# Recognizing the helical face and strand edge of a DUF2493 protein

This site on a DUF2493 domain-containing protein from unclassified Caudoviricetes poses a mixed chemical problem. Its helices expose nonpolar side chains among charged ones, and a neighbouring strand offers backbone hydrogen bonds. A binder must cover the oily surface without leaving polar groups buried and unpaired.

Target sequence: MKRLLITGSRHTVDMKTIEHRLAHEFEEHPDAVLVHGGAAGADNIAGYIWFEFGGNVEVHYANWDQYGKAAGNIRNQEMVDLGAYLCLAFPMKQSTGTFDCIKRADKAGIPVETIMLGR

Starting minibinder, with three helices and a short strand: SLWKKLSRRRKKIPKVKGETPEESEELQRVWEERRPLFRKLLSMFDEVEELAELGEEVDEEELERKRRRALDELRYFNGLAEELEEERQRR

This is the structural model for those sequences.
Amino acid sequence: MKRLLITGSRHTVDMKTIEHRLAHEFEEHPDAVLVHGGAAGADNIAGYIWFEFGGNVEVHYANWDQYGKAAGNIRNQEMVDLGAYLCLAFPMKQSTGTFDCIKRADKAGIPVETIMLGR
Amino acid sequence: SLWKKLSRRRKKIPKVKGETPEESEELQRVWEERRPLFRKLLSMFDEVEELAELGEEVDEEELERKRRRALDELRYFNGLAEELEEERQRR
Repeated sequence: MKRLLITGSRHTVDMKTIEHRLAHEFEEHPDAVLVHGGAAGADNIAGYIWFEFGGNVEVHYANWDQYGKAAGNIRNQEMVDLGAYLCLAFPMKQSTGTFDCIKRADKAGIPVETIMLGR
Repeated sequence: SLWKKLSRRRKKIPKVKGETPEESEELQRVWEERRPLFRKLLSMFDEVEELAELGEEVDEEELERKRRRALDELRYFNGLAEELEEERQRR
């Protein structure tokens, strides 16, 4: 099972940049499972795009009840621990949550490709 | 549109993991309920892109109006996800 890990900005107006990058990836790896954390913005948008292409999607929501403020970071580590052949990061300026997931993927040896979203 | 060309093969439902099996089922229902809205959003942005590619023949006021409407729908769609996050965090 090949996993494509997604992280990115919670605030995005550049849906087409996400769509175009994922279309290219889907052409090369149509059976890949897109994995994201259920966050608003790039996560959610990427998931729906991949699904509309006909791809498989896994969404991992943070466990706020159990972990409180740490839930997002723990969820990010859990996704990274599943392994991925590639992490696509879609940051905007000042995206702190995206940075955390990028750092964890990098430490795990997952290749990270960063695509800066427009205004 | 690109997504229409690629999507004809698709019949699967996303795998969604919540805190409990019951929450996972609820999140799955939310996902399915929002698919039509997202398809509308994709179509709106495809229309804007196609119109922009006309060049000299484009009505710039109409293009800007359609672009603005598409962005408003994207913000509305993203707002739904933000509300879900906020609701889940308050539990």

All structures, and the direction of every change in binding, are computed predictions that no measurement has confirmed.

## 1. Leu27Tyr and Gln89Leu

Leu27Tyr with Gln89Leu leaves predicted affinity about level with the starting design, which remains the running best. On the binder's second helix, Leu27 rests against target Tyr61, whereas tyrosine only grazes it. On the third, Leu89 keeps the glutamine's contact with target Trp64 and adds Ala62. Loss and gain may offset each other.

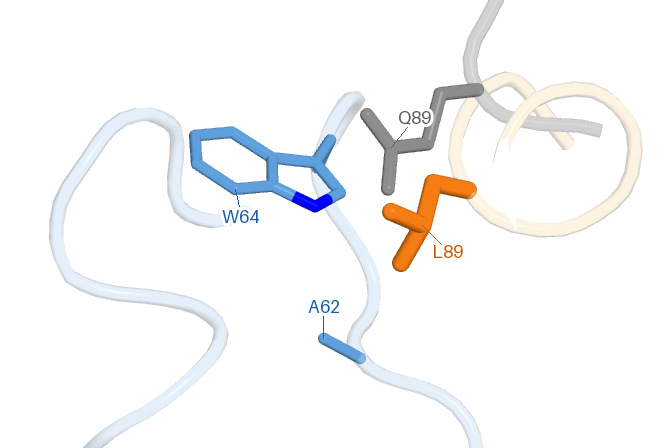
Gln89Leu beside target Ala62 and Trp64, with the old binder overlaid on the new pose, the old side chain gray, the new orange and target residues blue. Throughout, dashed lines are the polar contacts of just the one model drawn; a bond that most other predictions lack is treated as absent in the text.

## 2. Pro14Asp and Glu49Asp

The variant carrying Pro14Asp and Glu49Asp is predicted to bind about as well as the running best and is set aside. Binder loop residue 14 trades packing against target Phe51 and Val57 for contact with Asn56 and a backbone hydrogen bond to Val57. The shorter acid at binder position 49 still pairs with target Lys16.

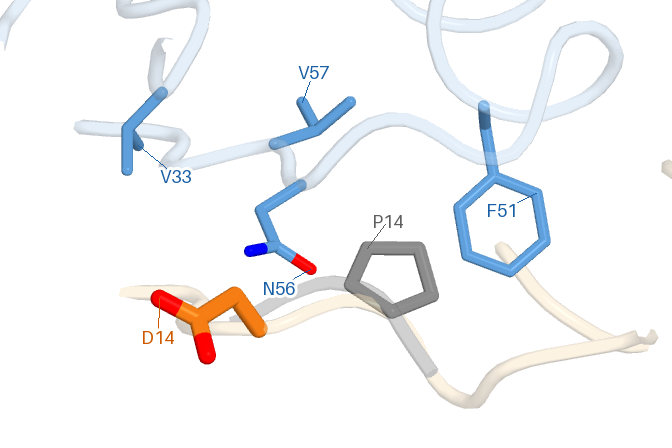
Pro14Asp with target Phe51, Asn56 and Val57.

## 3. Arg35Glu and Phe38Leu

With Arg35Glu and Phe38Leu, predicted affinity falls sharply. In the running best's second helix, Arg35 forms a salt bridge with target Glu52, and Phe38 covers target Met15, Ile45, Tyr48 and Ile49. The variant cannot be placed reliably, so charge repulsion and reduced nonpolar coverage are only plausible explanations.

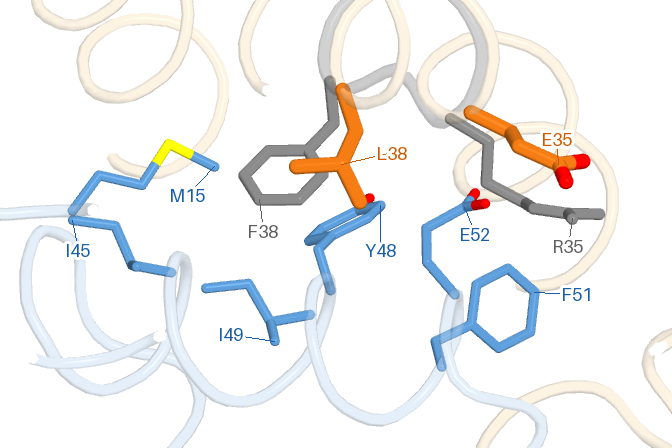
Arg35Glu and Phe38Leu with target Met15, Ile45, Tyr48, Ile49, Phe51 and Glu52.

## 4. Leu42Lys and Phe77Asp

Combining Leu42Lys and Phe77Asp gives what is expected to be a much weaker binder. Lys42 keeps the leucine's contact with target Met15 and pairs with target Glu19, but Asp77 loses the phenylalanine's packing against target Tyr48, and the binder shifts. Placing charges near nonpolar surface probably costs more than the salt bridge returns.

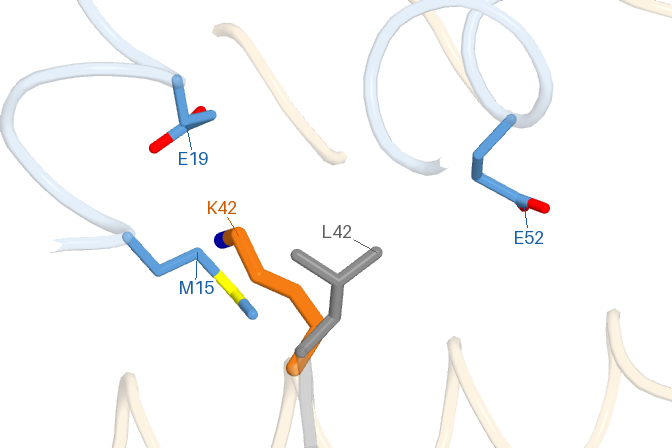
Leu42Lys near target Met15, Glu19 and Glu52.

## 5. Phe77Tyr and Glu85Asp

Phe77Tyr and Glu85Asp yield a variant predicted to bind more weakly. Both third-helix positions keep their partners: 77 lies against target Tyr48, and 85 pairs with target Arg10. Binder Arg34 loses contact with Tyr48, but the contacts do not clearly explain the decline.

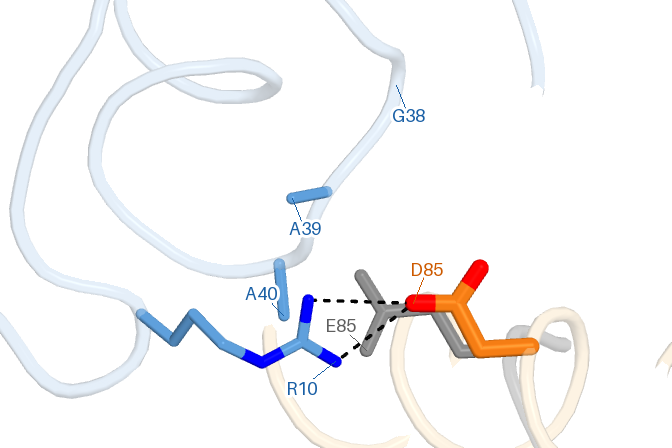
Glu85Asp beside target Arg10, Gly38, Ala39 and Ala40.

## 6. Arg39Ser and Phe45Asp

When Arg39Ser accompanies Phe45Asp, predicted affinity falls steeply. In the second helix of the running best, Arg39 pairs with target Glu52 and Phe45 covers target Met15 and Lys16. No trustworthy model of the variant complex emerges. Serine cannot supply the positive charge, and aspartate is a poor substitute for an aromatic ring, so either could be responsible.

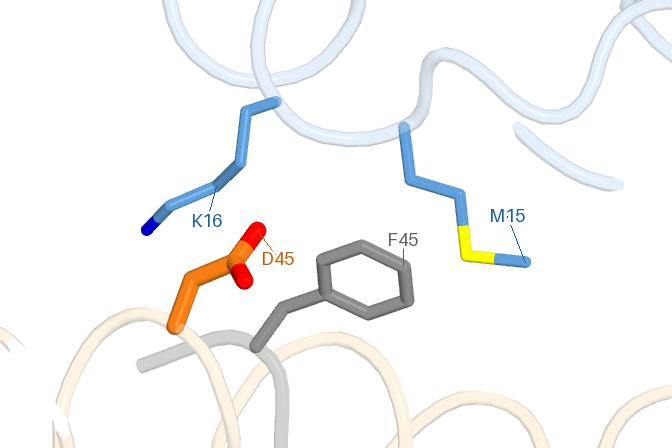
Phe45Asp with target Met15 and Lys16.

## 7. Leu27Met and Leu74Met

Leu27Met and Leu74Met make little difference to predicted affinity, and neither is kept. Met27 still meets target Tyr61, while Met74 retains target Val13 and Ile45 and also reaches Met15. A flexible nonpolar chain apparently does much the same job as leucine at both places.

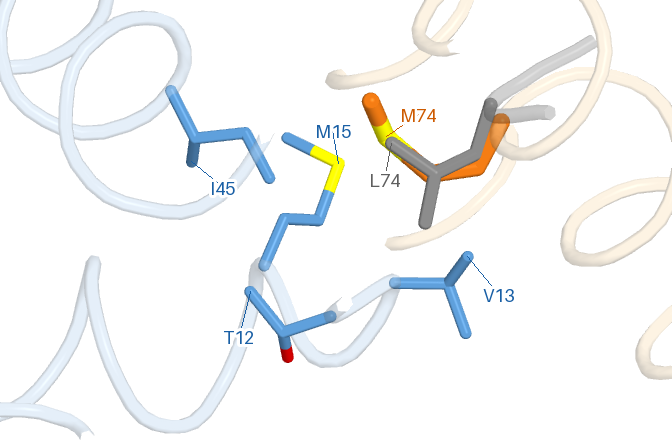
Leu74Met among target Thr12, Val13, Met15 and Ile45.

## 8. Glu49Arg and Glu85His

The variant with Glu49Arg and Glu85His is predicted to bind far more weakly. Arg49 puts a positive charge beside target Lys16, where glutamate formed a salt bridge. His85 hydrogen-bonds to target Arg10 but gives up the ion pair. Lost charge complementarity is the likely cause, although the two contributions cannot be separated.

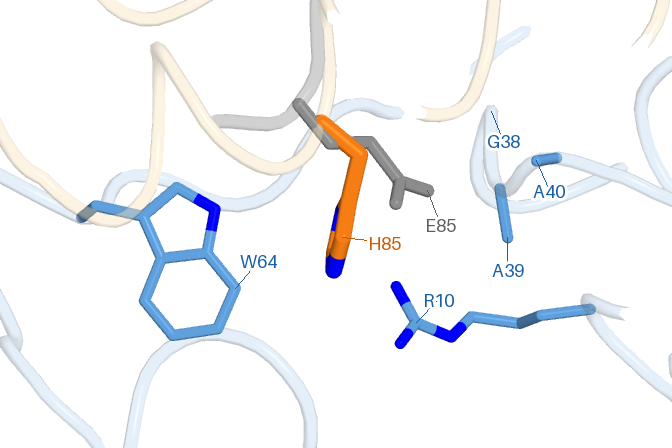
Glu85His near target Arg10, Ala40 and Trp64.

## 9. Phe45Ile and Gln89Ala

Together, Phe45Ile and Gln89Ala are expected to make a weaker binder. Ile45 still touches target Met15 and Lys16, and Ala89 still touches target Trp64. With the partners unchanged, the cause is uncertain; the smaller side chains may cover them less completely.

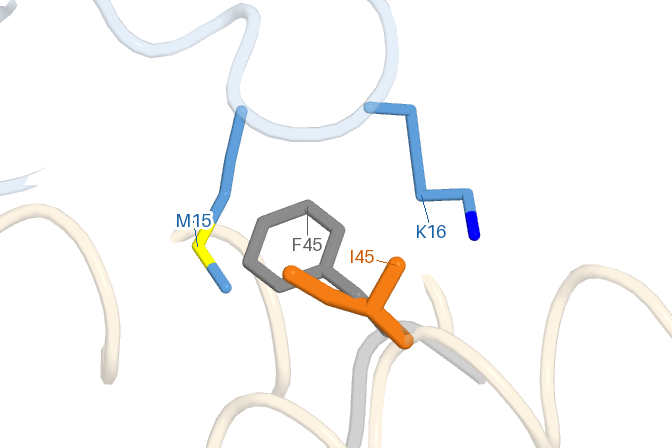
Phe45Ile beside target Met15 and Lys16.

## 10. Arg9Val and Ala81Trp

With Arg9Val and Ala81Trp, predicted affinity holds roughly steady, and the starting design remains the running best. First-helix position 9 only brushes the target with either side chain. Trp81 extends the alanine's contact with target Ala40 to Asn44 and Tyr48, but the binder's strand loses contacts with target Glu58 and Val59, perhaps cancelling the gain.

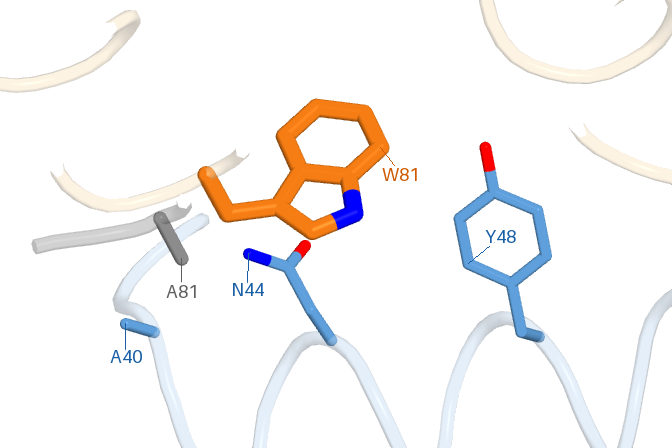
Ala81Trp with target Ala40, Asn44 and Tyr48.

## 11. Val16His and Trp31Leu

Val16His plus Trp31Leu gives about the same predicted affinity and is not carried forward. Strand residue 16 moves from target Val59 and Tyr61 to Val57. Trp31 spans target Gly47, Tyr48, Val57 and Val59, whereas Leu31 meets Tyr48 and Phe51. The binder settles into a different position, which may accommodate the smaller residue.

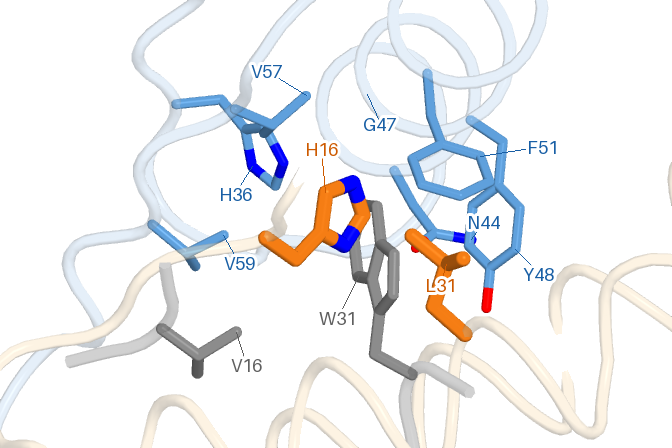
Trp31Leu and Val16His with target Gly47, Tyr48, Phe51, Val57 and Val59.

## 12. Pro14Phe and Leu71Glu

With Pro14Phe and Leu71Glu, predicted affinity rises, and this variant becomes the running best. Phe14 keeps the proline's contacts with target Phe51 and Val57 and adds Val59. On the third helix, Glu71 still lies against target Val13 while its carboxylate pairs with target Arg119. Broader nonpolar coverage, the new salt bridge or both could account for the gain.

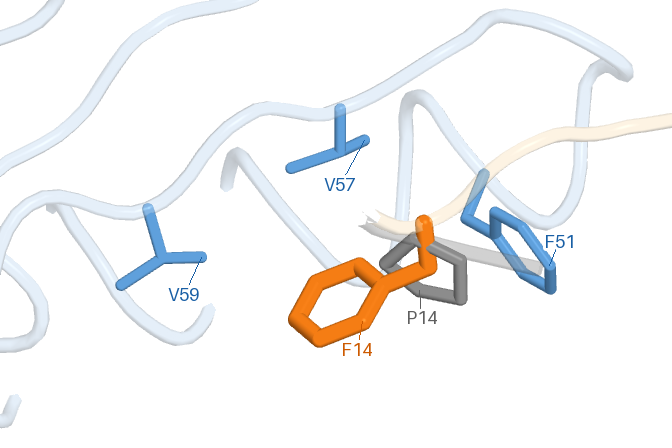
Pro14Phe beside target Phe51, Val57 and Val59.

## 13. Trp31Thr and Glu32Val

Adding Trp31Thr and Glu32Val to the new running best leaves predicted affinity essentially unchanged, so both are dropped. Residue 31 keeps its packing against target Tyr48 and exchanges Gly47 for Phe51, while residue 32 largely withdraws from Phe51. One neighbour may be compensating for the other.

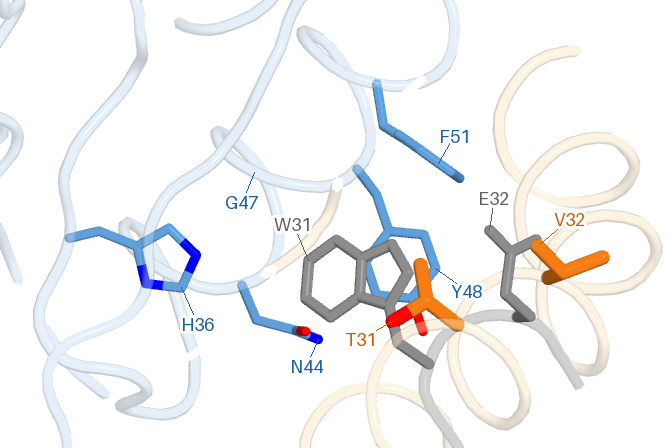
Trp31Thr and Glu32Val near target Gly47, Tyr48 and Phe51.

## 14. Lys12Trp and Trp31Gly

The variant bearing Lys12Trp and Trp31Gly is expected to bind much like the running best, which stays in place. Gly31 retains only a backbone hydrogen bond to target Tyr48. In the binder's loop, where Lys12 hardly reaches the target, Trp12 lies against Tyr48 and Phe51, possibly standing in for the lost ring.

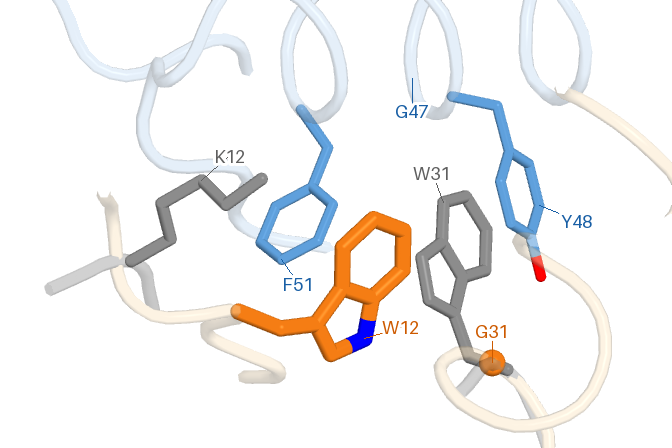
Lys12Trp and Trp31Gly with target Gly47, Tyr48 and Phe51, the old binder overlaid on the new pose.

## 15. Trp31Tyr and Arg88Met

Trp31Tyr and Arg88Met produce a variant predicted to bind more tightly, and both join the running best. Tyr31 keeps the tryptophan's packing against target Gly47 and Tyr48, adds Phe51 and hydrogen-bonds to His36. Met88, like the arginine, rests on target Tyr61. A ring tipped with a hydroxyl seems suited to the partly polar surroundings of position 31, but Met88 or new first-helix contacts with target Glu19 and Glu52 may also contribute.

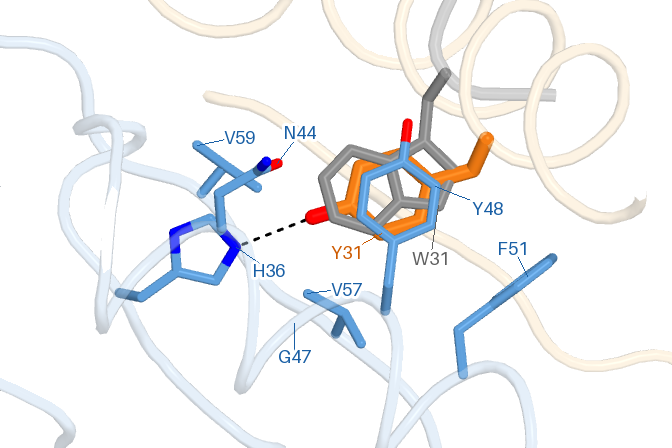
Trp31Tyr among target His36, Gly47, Tyr48 and Phe51.

## 16. Arg10Leu and Lys15Val

Arg10Leu with Lys15Val brings no clear change in predicted affinity and is set aside. Binder residue 10 loses contact with target Gly54. Val15 gives up a hydrogen bond to target Asn56 but keeps the backbone pairing with Val57, which presumably depends little on the side chain.

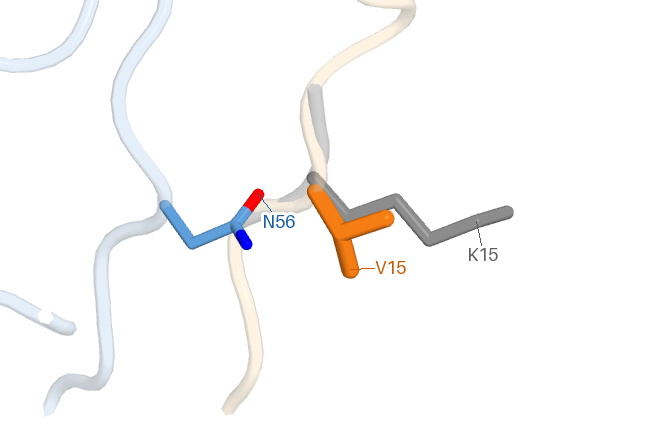
Lys15Val beside target Asn56.

## 17. Phe14Pro and Arg75Glu

After Phe14Pro and Arg75Glu, predicted affinity stays about level, and the running best is unchanged. Phe14 now touches only target Gly54, while proline also meets Phe51 and Gly55. Binder residue 75 lies against target Val13 with either charge. The ring at position 14 therefore appears dispensable in this setting.

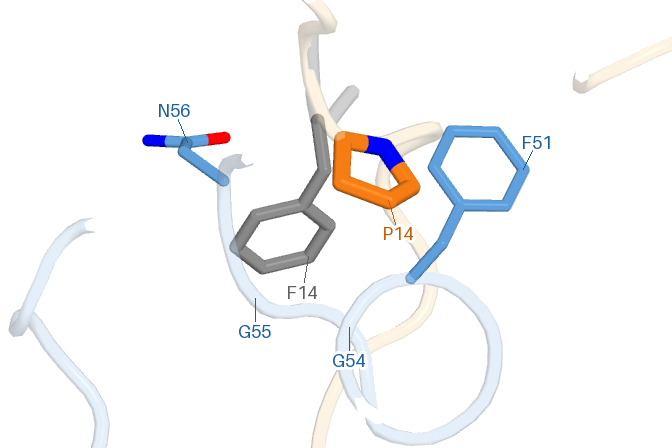
Phe14Pro with target Phe51, Gly54, Gly55 and Asn56.

## 18. Phe14Asn and Lys15Asn

Phe14Asn and Lys15Asn give a variant predicted to bind comparably, and neither is retained. Asn14 keeps contact with target Gly54 and adds hydrogen bonds to the backbone of Phe51 and Gly55. Asn15 preserves the lysine's backbone bonds to target Asn56 and Val57. Exposed backbone groups may explain why this edge accepts polar residues.

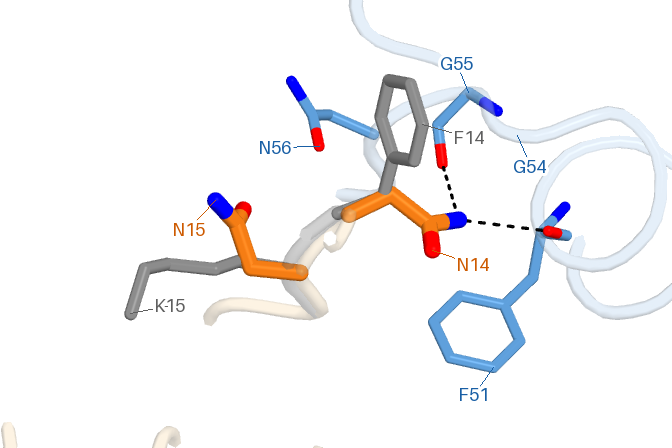
Phe14Asn and Lys15Asn near target Phe51, Gly54, Gly55 and Asn56.

## What the target wants from a binder

The best design overall is variant 15, which carries Pro14Phe, Trp31Tyr, Leu71Glu and Arg88Met. It is predicted to bind far more tightly than the starting design, through a confidently modelled interface.

Final sequence: SLWKKLSRRRKKIFKVKGETPEESEELQRVYEERRPLFRKLLSMFDEVEELAELGEEVDEEELERKRRRAEDELRYFNGLAEELEEEMQRR

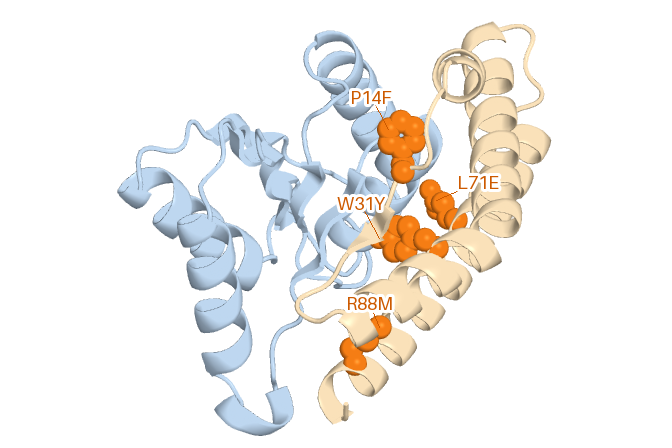
The final complex, with the target pale blue, the binder pale orange and the side chains that differ from the start as orange spheres.

The predictions favor a nonpolar centre, with binder Phe38, Leu42, Phe45, Leu74 and Phe77 covering target Val13, Met15, Ile45, Tyr48 and Ile49. Around it they favor matched charges: binder Arg35 and Arg39 opposite target Glu52, acids at 46 and 49 opposite target Lys16, Glu85 opposite target Arg10, and Glu71 opposite target Arg119. Tyr31 with Met88 is the preferred pairing among those tried, although position 31 accepts smaller residues in several combinations. Along the strand edge, binder residues 15 and 17 pair through their backbones with target Val57 and Val59, and positions 14 and 15 tolerate varied side chains.

The changes to avoid are those found in the variants predicted to be weaker: shrinking the central aromatic residues, making the nonpolar centre polar or charged, and removing or reversing the paired charges. Because every variant carries two substitutions, these patterns are better supported than the contribution of any single residue.